# A minibinder against Malacoplasma peptide deformylase

The starting design is a 64-residue minibinder with two helices, and it has no well-defined position on its target, peptide deformylase from Malacoplasma. All structures and binding effects described here are computed, with none measured in the laboratory.

Target sequence: MFKKLDPSPKWIVYDNNPVMHKPIEDVVFPLTKEDEHVISQMLSYVDASYEGEADKYDIRAGIGIAAIQLGCPKKIIYIHLDDKNGEHKYLMANPKIIKESTSKMYLKNGEGCLSVKKDHKGLSIRKSIVWVKGIDLFTNKEIEVKATDLLAACFQHEVDHNNNKFYYNRINESDPYYVEKNWEEI

Starting binder: RRPPSSFERAAARSLLRKAERAGASRRGDPDNPRDRAVLERARRQLRYVPDDEFQAAVRELNRD

Each candidate is compared with the baseline, the best design up to that point. Mutations always refer to the binder.

## The first helix and the N-terminal loop

What happens when S6E/E8M/A11R rearranges the charges early in the first helix? Predicted affinity decreases. Neither version settles on the target, so no contact explains the difference.

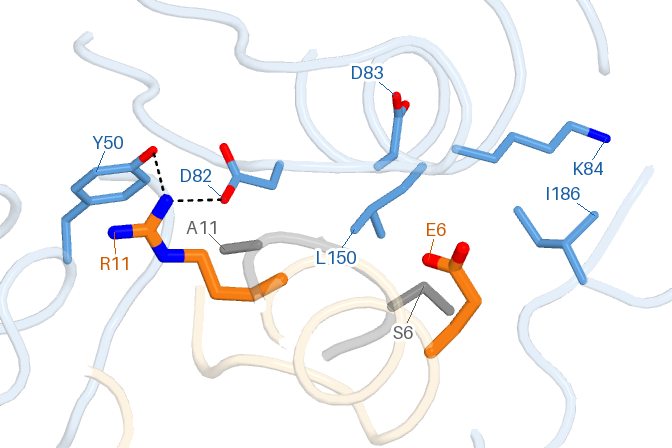
A11R and S6E near target Tyr50, Asp82 and Leu150, with old side chains gray, new ones orange and target residues blue. Each close-up shows one of several predicted models, with close polar atoms joined by dashes; a bond that most other predictions lack is treated as absent in the text.

How does R2E/S5Q/L15E/R21L, which makes the loop and helix more acidic, compare? It lowers predicted affinity. The placement is still uncertain, leaving the cause unknown.

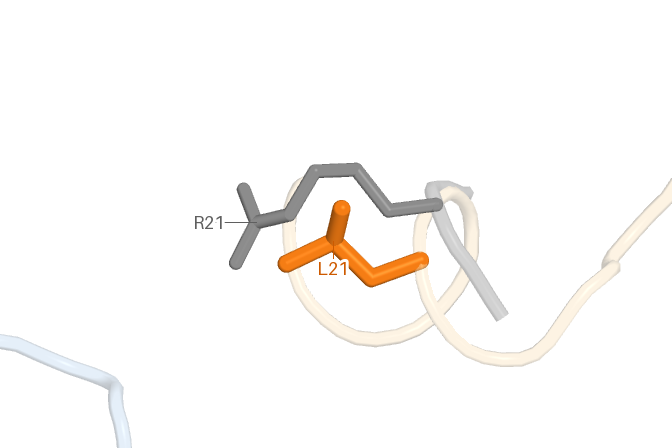
R21L, with no target residue near enough to be drawn.

What about the milder substitutions of S5A/F7M/K18R? Predicted affinity is essentially unchanged. The binder still lacks a reliable position, and the starting design remains the baseline.

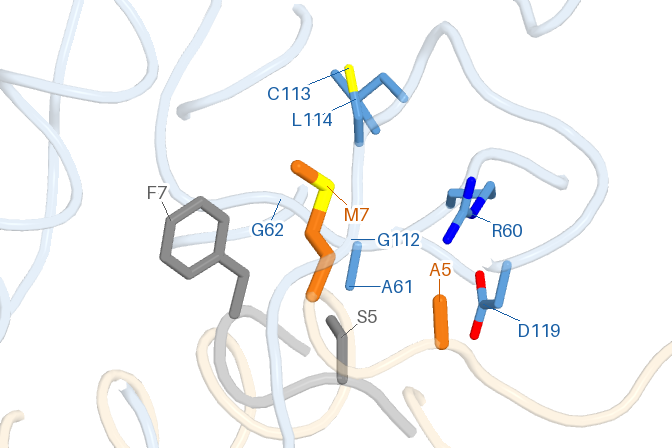
F7M and S5A near target Arg60, Gly62, Gly112 and Leu114.

## The second helix and the following loop

What does Y48W do in the loop after the second helix? Predicted affinity increases, and this candidate becomes the baseline. The binder now has a defined placement, with Trp48 against the target's Ala61. Tryptophan's larger ring plausibly covers that small side chain better than tyrosine's does.

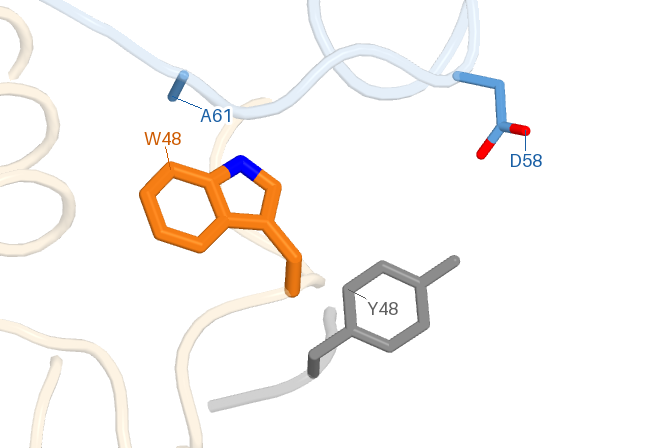
Y48W beside target Asp58 and Ala61.

How does Q45K, a new positive charge in the second helix, fare? Predicted affinity decreases, so Gln45 stays. Both glutamine and lysine hydrogen-bond to the backbone of target Glu51 and rest on Gly52, so the contacts do not explain the loss.

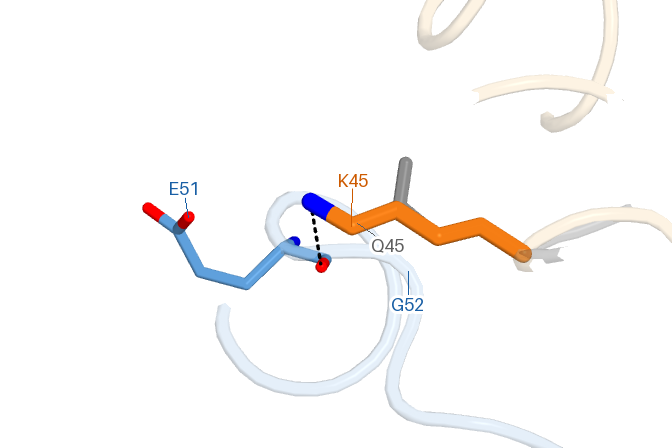
Q45K beside target Glu51 and Gly52.

## The target-facing side of the first helix

What follows from F7L/R9V/K18R? Predicted affinity decreases sharply, and the binder loses its defined position. In the baseline, Phe7 lies against target Gly62, Gly112 and Leu114, while Arg9 only grazes Asn109. Lys18 forms a salt bridge with target Glu51, hydrogen-bonds to the Tyr50 backbone, and presses on Tyr50 and Asp82. Losing the aromatic ring is a plausible cause, although the mutations cannot be separated.

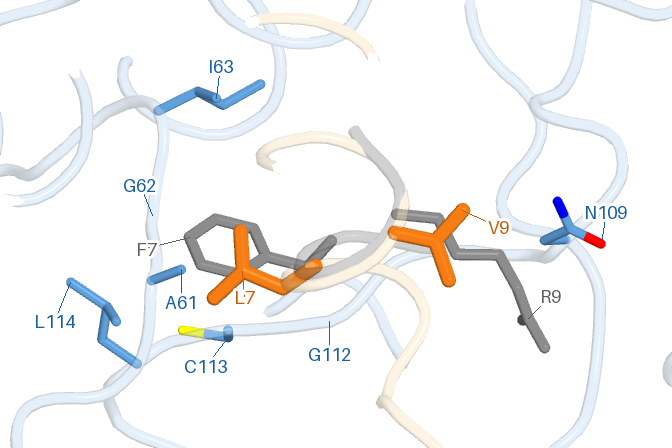
F7L and R9V near target Gly62, Ile63, Asn109, Gly112 and Leu114.

And how does the same face respond to E8D/A10Y/K18W? There is a large decrease in predicted affinity, with no reliable placement. Aspartate shortens the side chain that pairs with target Arg60, tyrosine adds bulk where Ala10 meets target Leu150, and tryptophan removes the charge that pairs with Glu51. Any of these could be responsible.

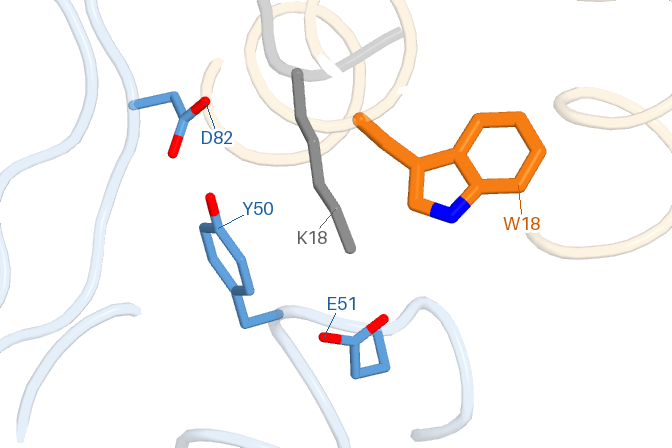
K18W beside target Tyr50, Glu51 and Asp82.

What does P4L/S5D/A10G/K18R bring to the loop and helix together? Predicted affinity increases greatly, making this the baseline. Ser5 only brushed the target, whereas Asp5 forms a salt bridge with target Arg60 and lies against Glu111 and Gly112. Leu4 lightly touches Asn109, Gly10 skims Ile63 and Leu150, and Arg18 keeps the contacts that lysine made.

Unchanged residues shift too. Binder Arg2 pairs with target Asp119, Ser6 gains a backbone-to-backbone hydrogen bond with Gly110, and Phe7 trades Gly112 for Leu150. The new charge pair and the room left by glycine may reseat the helix, but no one mutation can take the credit.

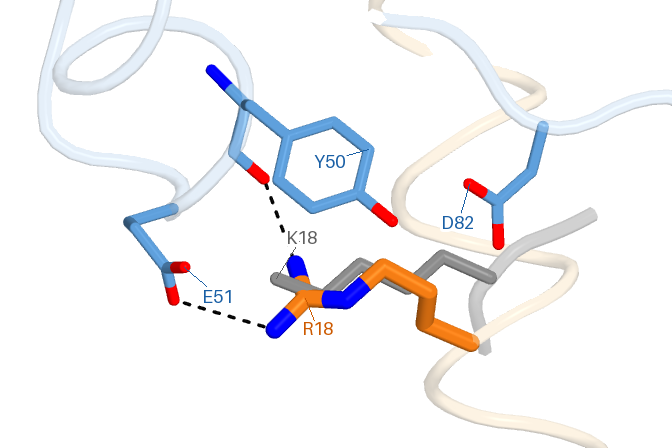
K18R beside target Tyr50, Glu51 and Asp82.

## The outer contacts and the charged pairs

How does G28F/Q45K/D64E fare, with changes in the connecting loop, second helix and C-terminus? Predicted affinity increases, and all three mutations are carried forward. Position 28 makes no lasting target contact either way, and Glu64 just reaches target Lys84. Lys45 rests on Gly52 but lacks glutamine's hydrogen bond to the Glu51 backbone in this model. These contacts hardly explain the gain. Since Q45K alone was unfavorable earlier, its effect may depend on the background, or its companions may outweigh it.

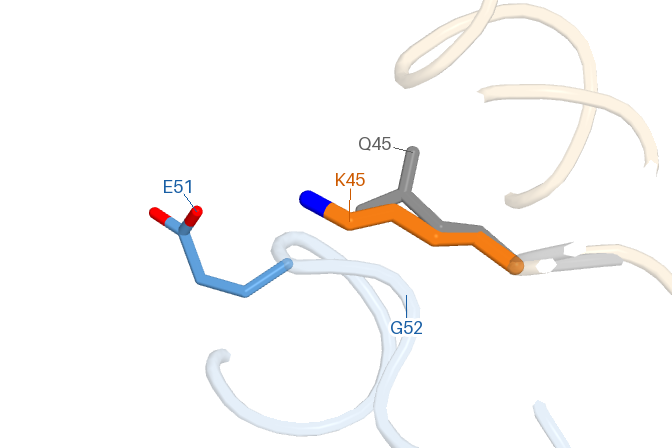
Q45K next to target Glu51 and Gly52.

What is the effect of L4P/D5N/E8D/K45E? Predicted affinity decreases steeply, and the placement becomes uncertain. Binder Asp5 and Glu8 both paired with target Arg60, and this candidate neutralizes one and shortens the other. It also restores proline at position 4 and puts a negative charge near target Glu51. A weaker hold on Arg60 is a reasonable suspect.

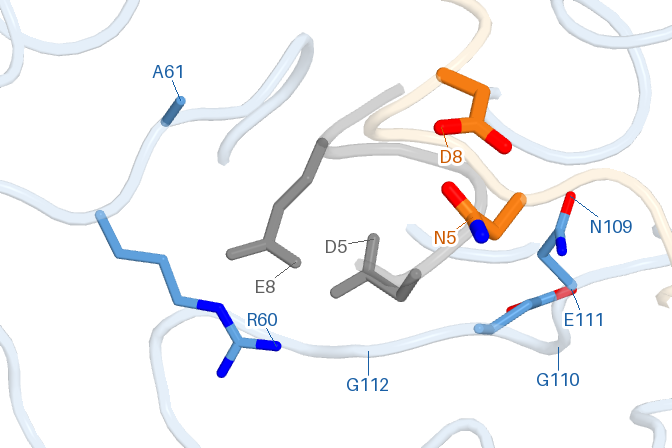
D5N and E8D near target Arg60, Asn109, Glu111 and Gly112.

What if R18L alone swaps a charged side chain for a hydrophobic one? The result is a large decrease in predicted affinity and no settled position. Binder Arg18 paired with target Glu51, hydrogen-bonded to the Tyr50 backbone, and leaned on Tyr50 and Asp82. Leucine can supply neither polar interaction, which suggests that this acidic patch needs a long, positively charged partner.

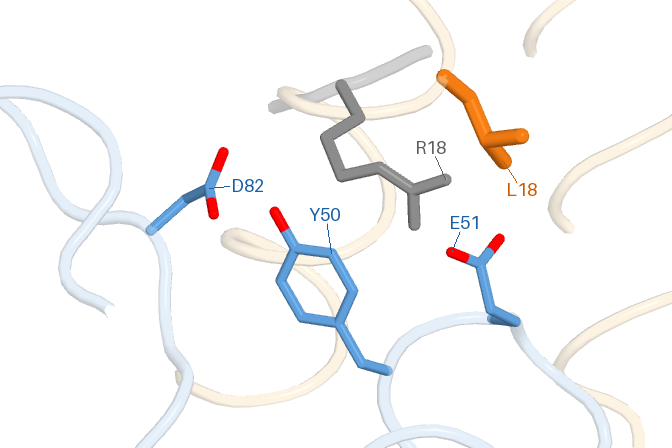
R18L beside target Tyr50, Glu51 and Asp82.

Where does E20R/E40A/R47G lead, with a mutation in each helix and one beside Trp48? Predicted affinity increases, and the candidate takes over as baseline. Positions 20 and 40 have no persistent target contact before or after, and Gly47, like the arginine it replaces, only brushes target Asp55. The backbone of binder Trp48, however, gains a hydrogen bond to Asp55. Glycine may let the loop adjust, though the two helix mutations could also contribute.

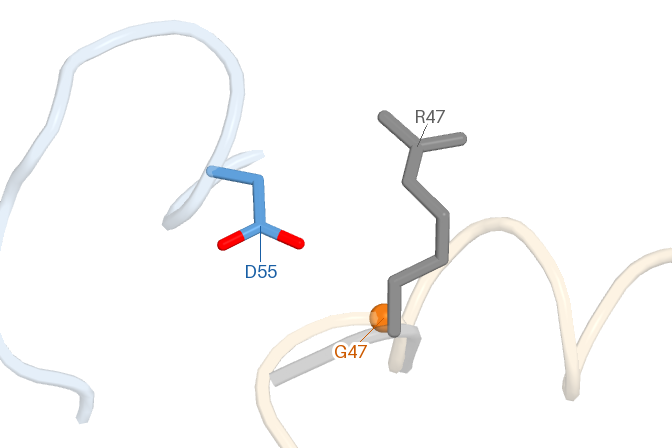
R47G beside target Asp55.

## The pocket around position 7 and its flanks

How does the first helix take F7Y/S14A/R17E? Predicted affinity decreases markedly, although the binder keeps a defined position. Phe7 sits in a pocket formed by target Ile63, Leu107, Glu111, Leu150, Ala153, Cys154 and His157. Tyr7 keeps most of that packing and adds hydrogen bonds to Glu111 and the Ala153 backbone.

Farther along, Ala14 loses serine's hydrogen bond to the target's Asp82 backbone and its contacts with Tyr50 and Leu81. Glu17 no longer touches Asp82 and Asp83 as arginine did, perhaps because like charges repel. Binder Arg18 switches its salt bridge from Glu51 to Asp82 and gains a hydrogen bond to Tyr50, while Ala11 leaves Gly62 and Asp5 gains a bond to the Gly112 backbone. The new hydrogen bonds apparently fail to offset the losses, but tyrosine itself cannot be singled out.

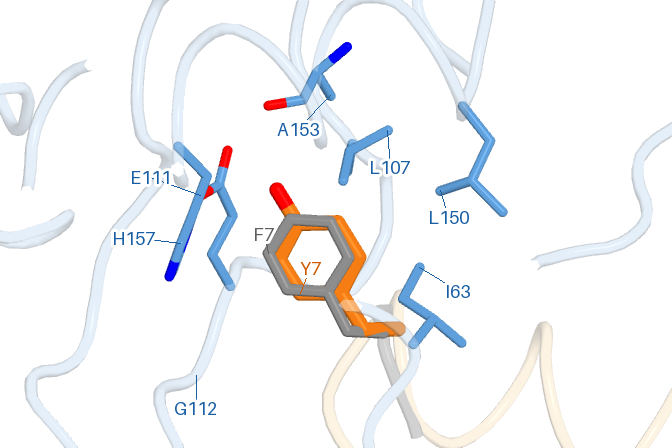
F7Y among target Ile63, Leu107, Glu111, Leu150, Ala153 and His157.

What does E8D do by itself, keeping the charge while removing one methylene group? Predicted affinity decreases sharply, and the binder no longer has a reliable placement. Glu8 formed a salt bridge with target Arg60, and aspartate probably cannot reach as well from the same point on the helix. This mutation may also account for much of the loss in the earlier candidates that contained it.

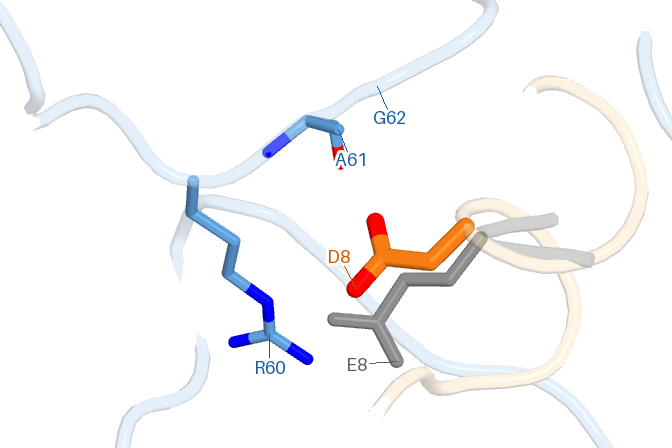
E8D near target Arg60, Ala61 and Gly62.

What comes of the smaller side chains in F7V/R18V/R21A? Predicted affinity decreases greatly, and the position on the target is again undefined. Valine offers less to fill the pocket that held Phe7, and the other mutations remove the salt bridges from binder Arg18 to target Glu51 and from Arg21 to Asp82. Given the result for R18L, the change at position 18 might be enough by itself.

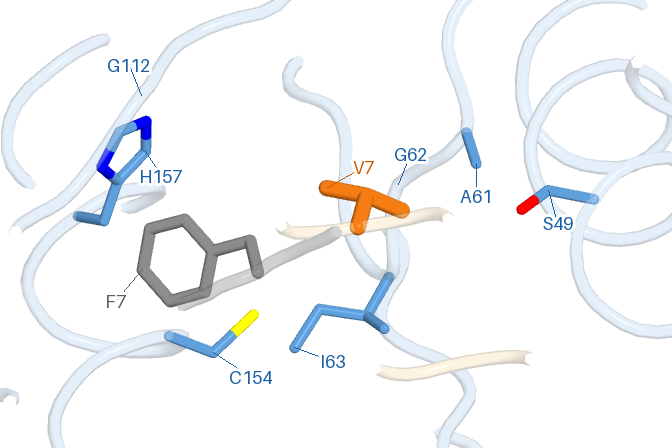
F7V near target Gly62, Ile63, Cys154 and His157.

## What this target asks of a binder

The best design combines Y48W, P4L/S5D/A10G/K18R, G28F/Q45K/D64E and E20R/E40A/R47G. Its predicted affinity is far higher than that of the start, and its interface is modelled with confidence.

Final binder: RRPLDSFERGAARSLLRRARRAGASRRFDPDNPRDRAVLARARRKLGWVPDDEFQAAVRELNRE

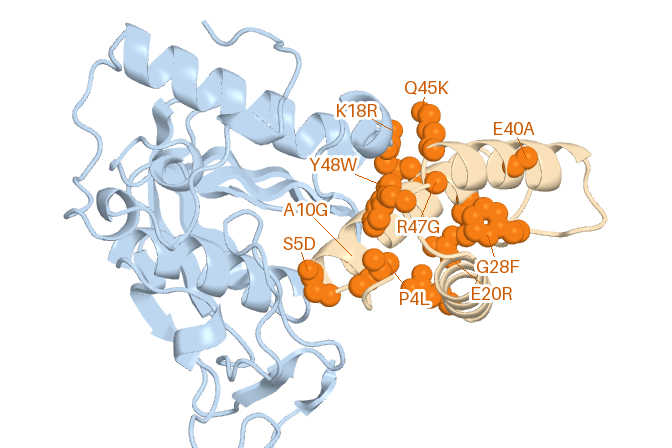
The final complex, with the target pale blue, the binder pale orange and side chains that differ from the start as orange spheres.

The predictions favor a first helix that places phenylalanine at position 7 in the largely hydrophobic pocket, although no candidate changes that residue alone. Small residues follow, with Gly10 and with Ala11 against target Gly62. On one flank, binder Asp5 and the longer Glu8 pair with target Arg60, Arg2 pairs with Asp119, and Ser6 and Arg9 hydrogen-bond to the loop at Asn109 and Gly110.

On the other flank, the acidic patch of target Glu51, Asp82 and Asp83 suits long, positive side chains at binder positions 17, 18 and 21, with Ser14 bonding to the Asp82 backbone. Beyond it, the predictions favor Trp48 against target Asp55 and Ala61. Lys45 bonds to the Glu51 backbone in the final model, but the evidence for lysine there is mixed.

The clearest changes to avoid are shortening Glu8 and replacing Arg18 with a hydrophobic residue, since E8D and R18L each greatly decrease predicted affinity on their own. Smaller side chains at position 7, bulk at position 10 and an acid at position 17 also look unfavorable, though they appear only in combinations.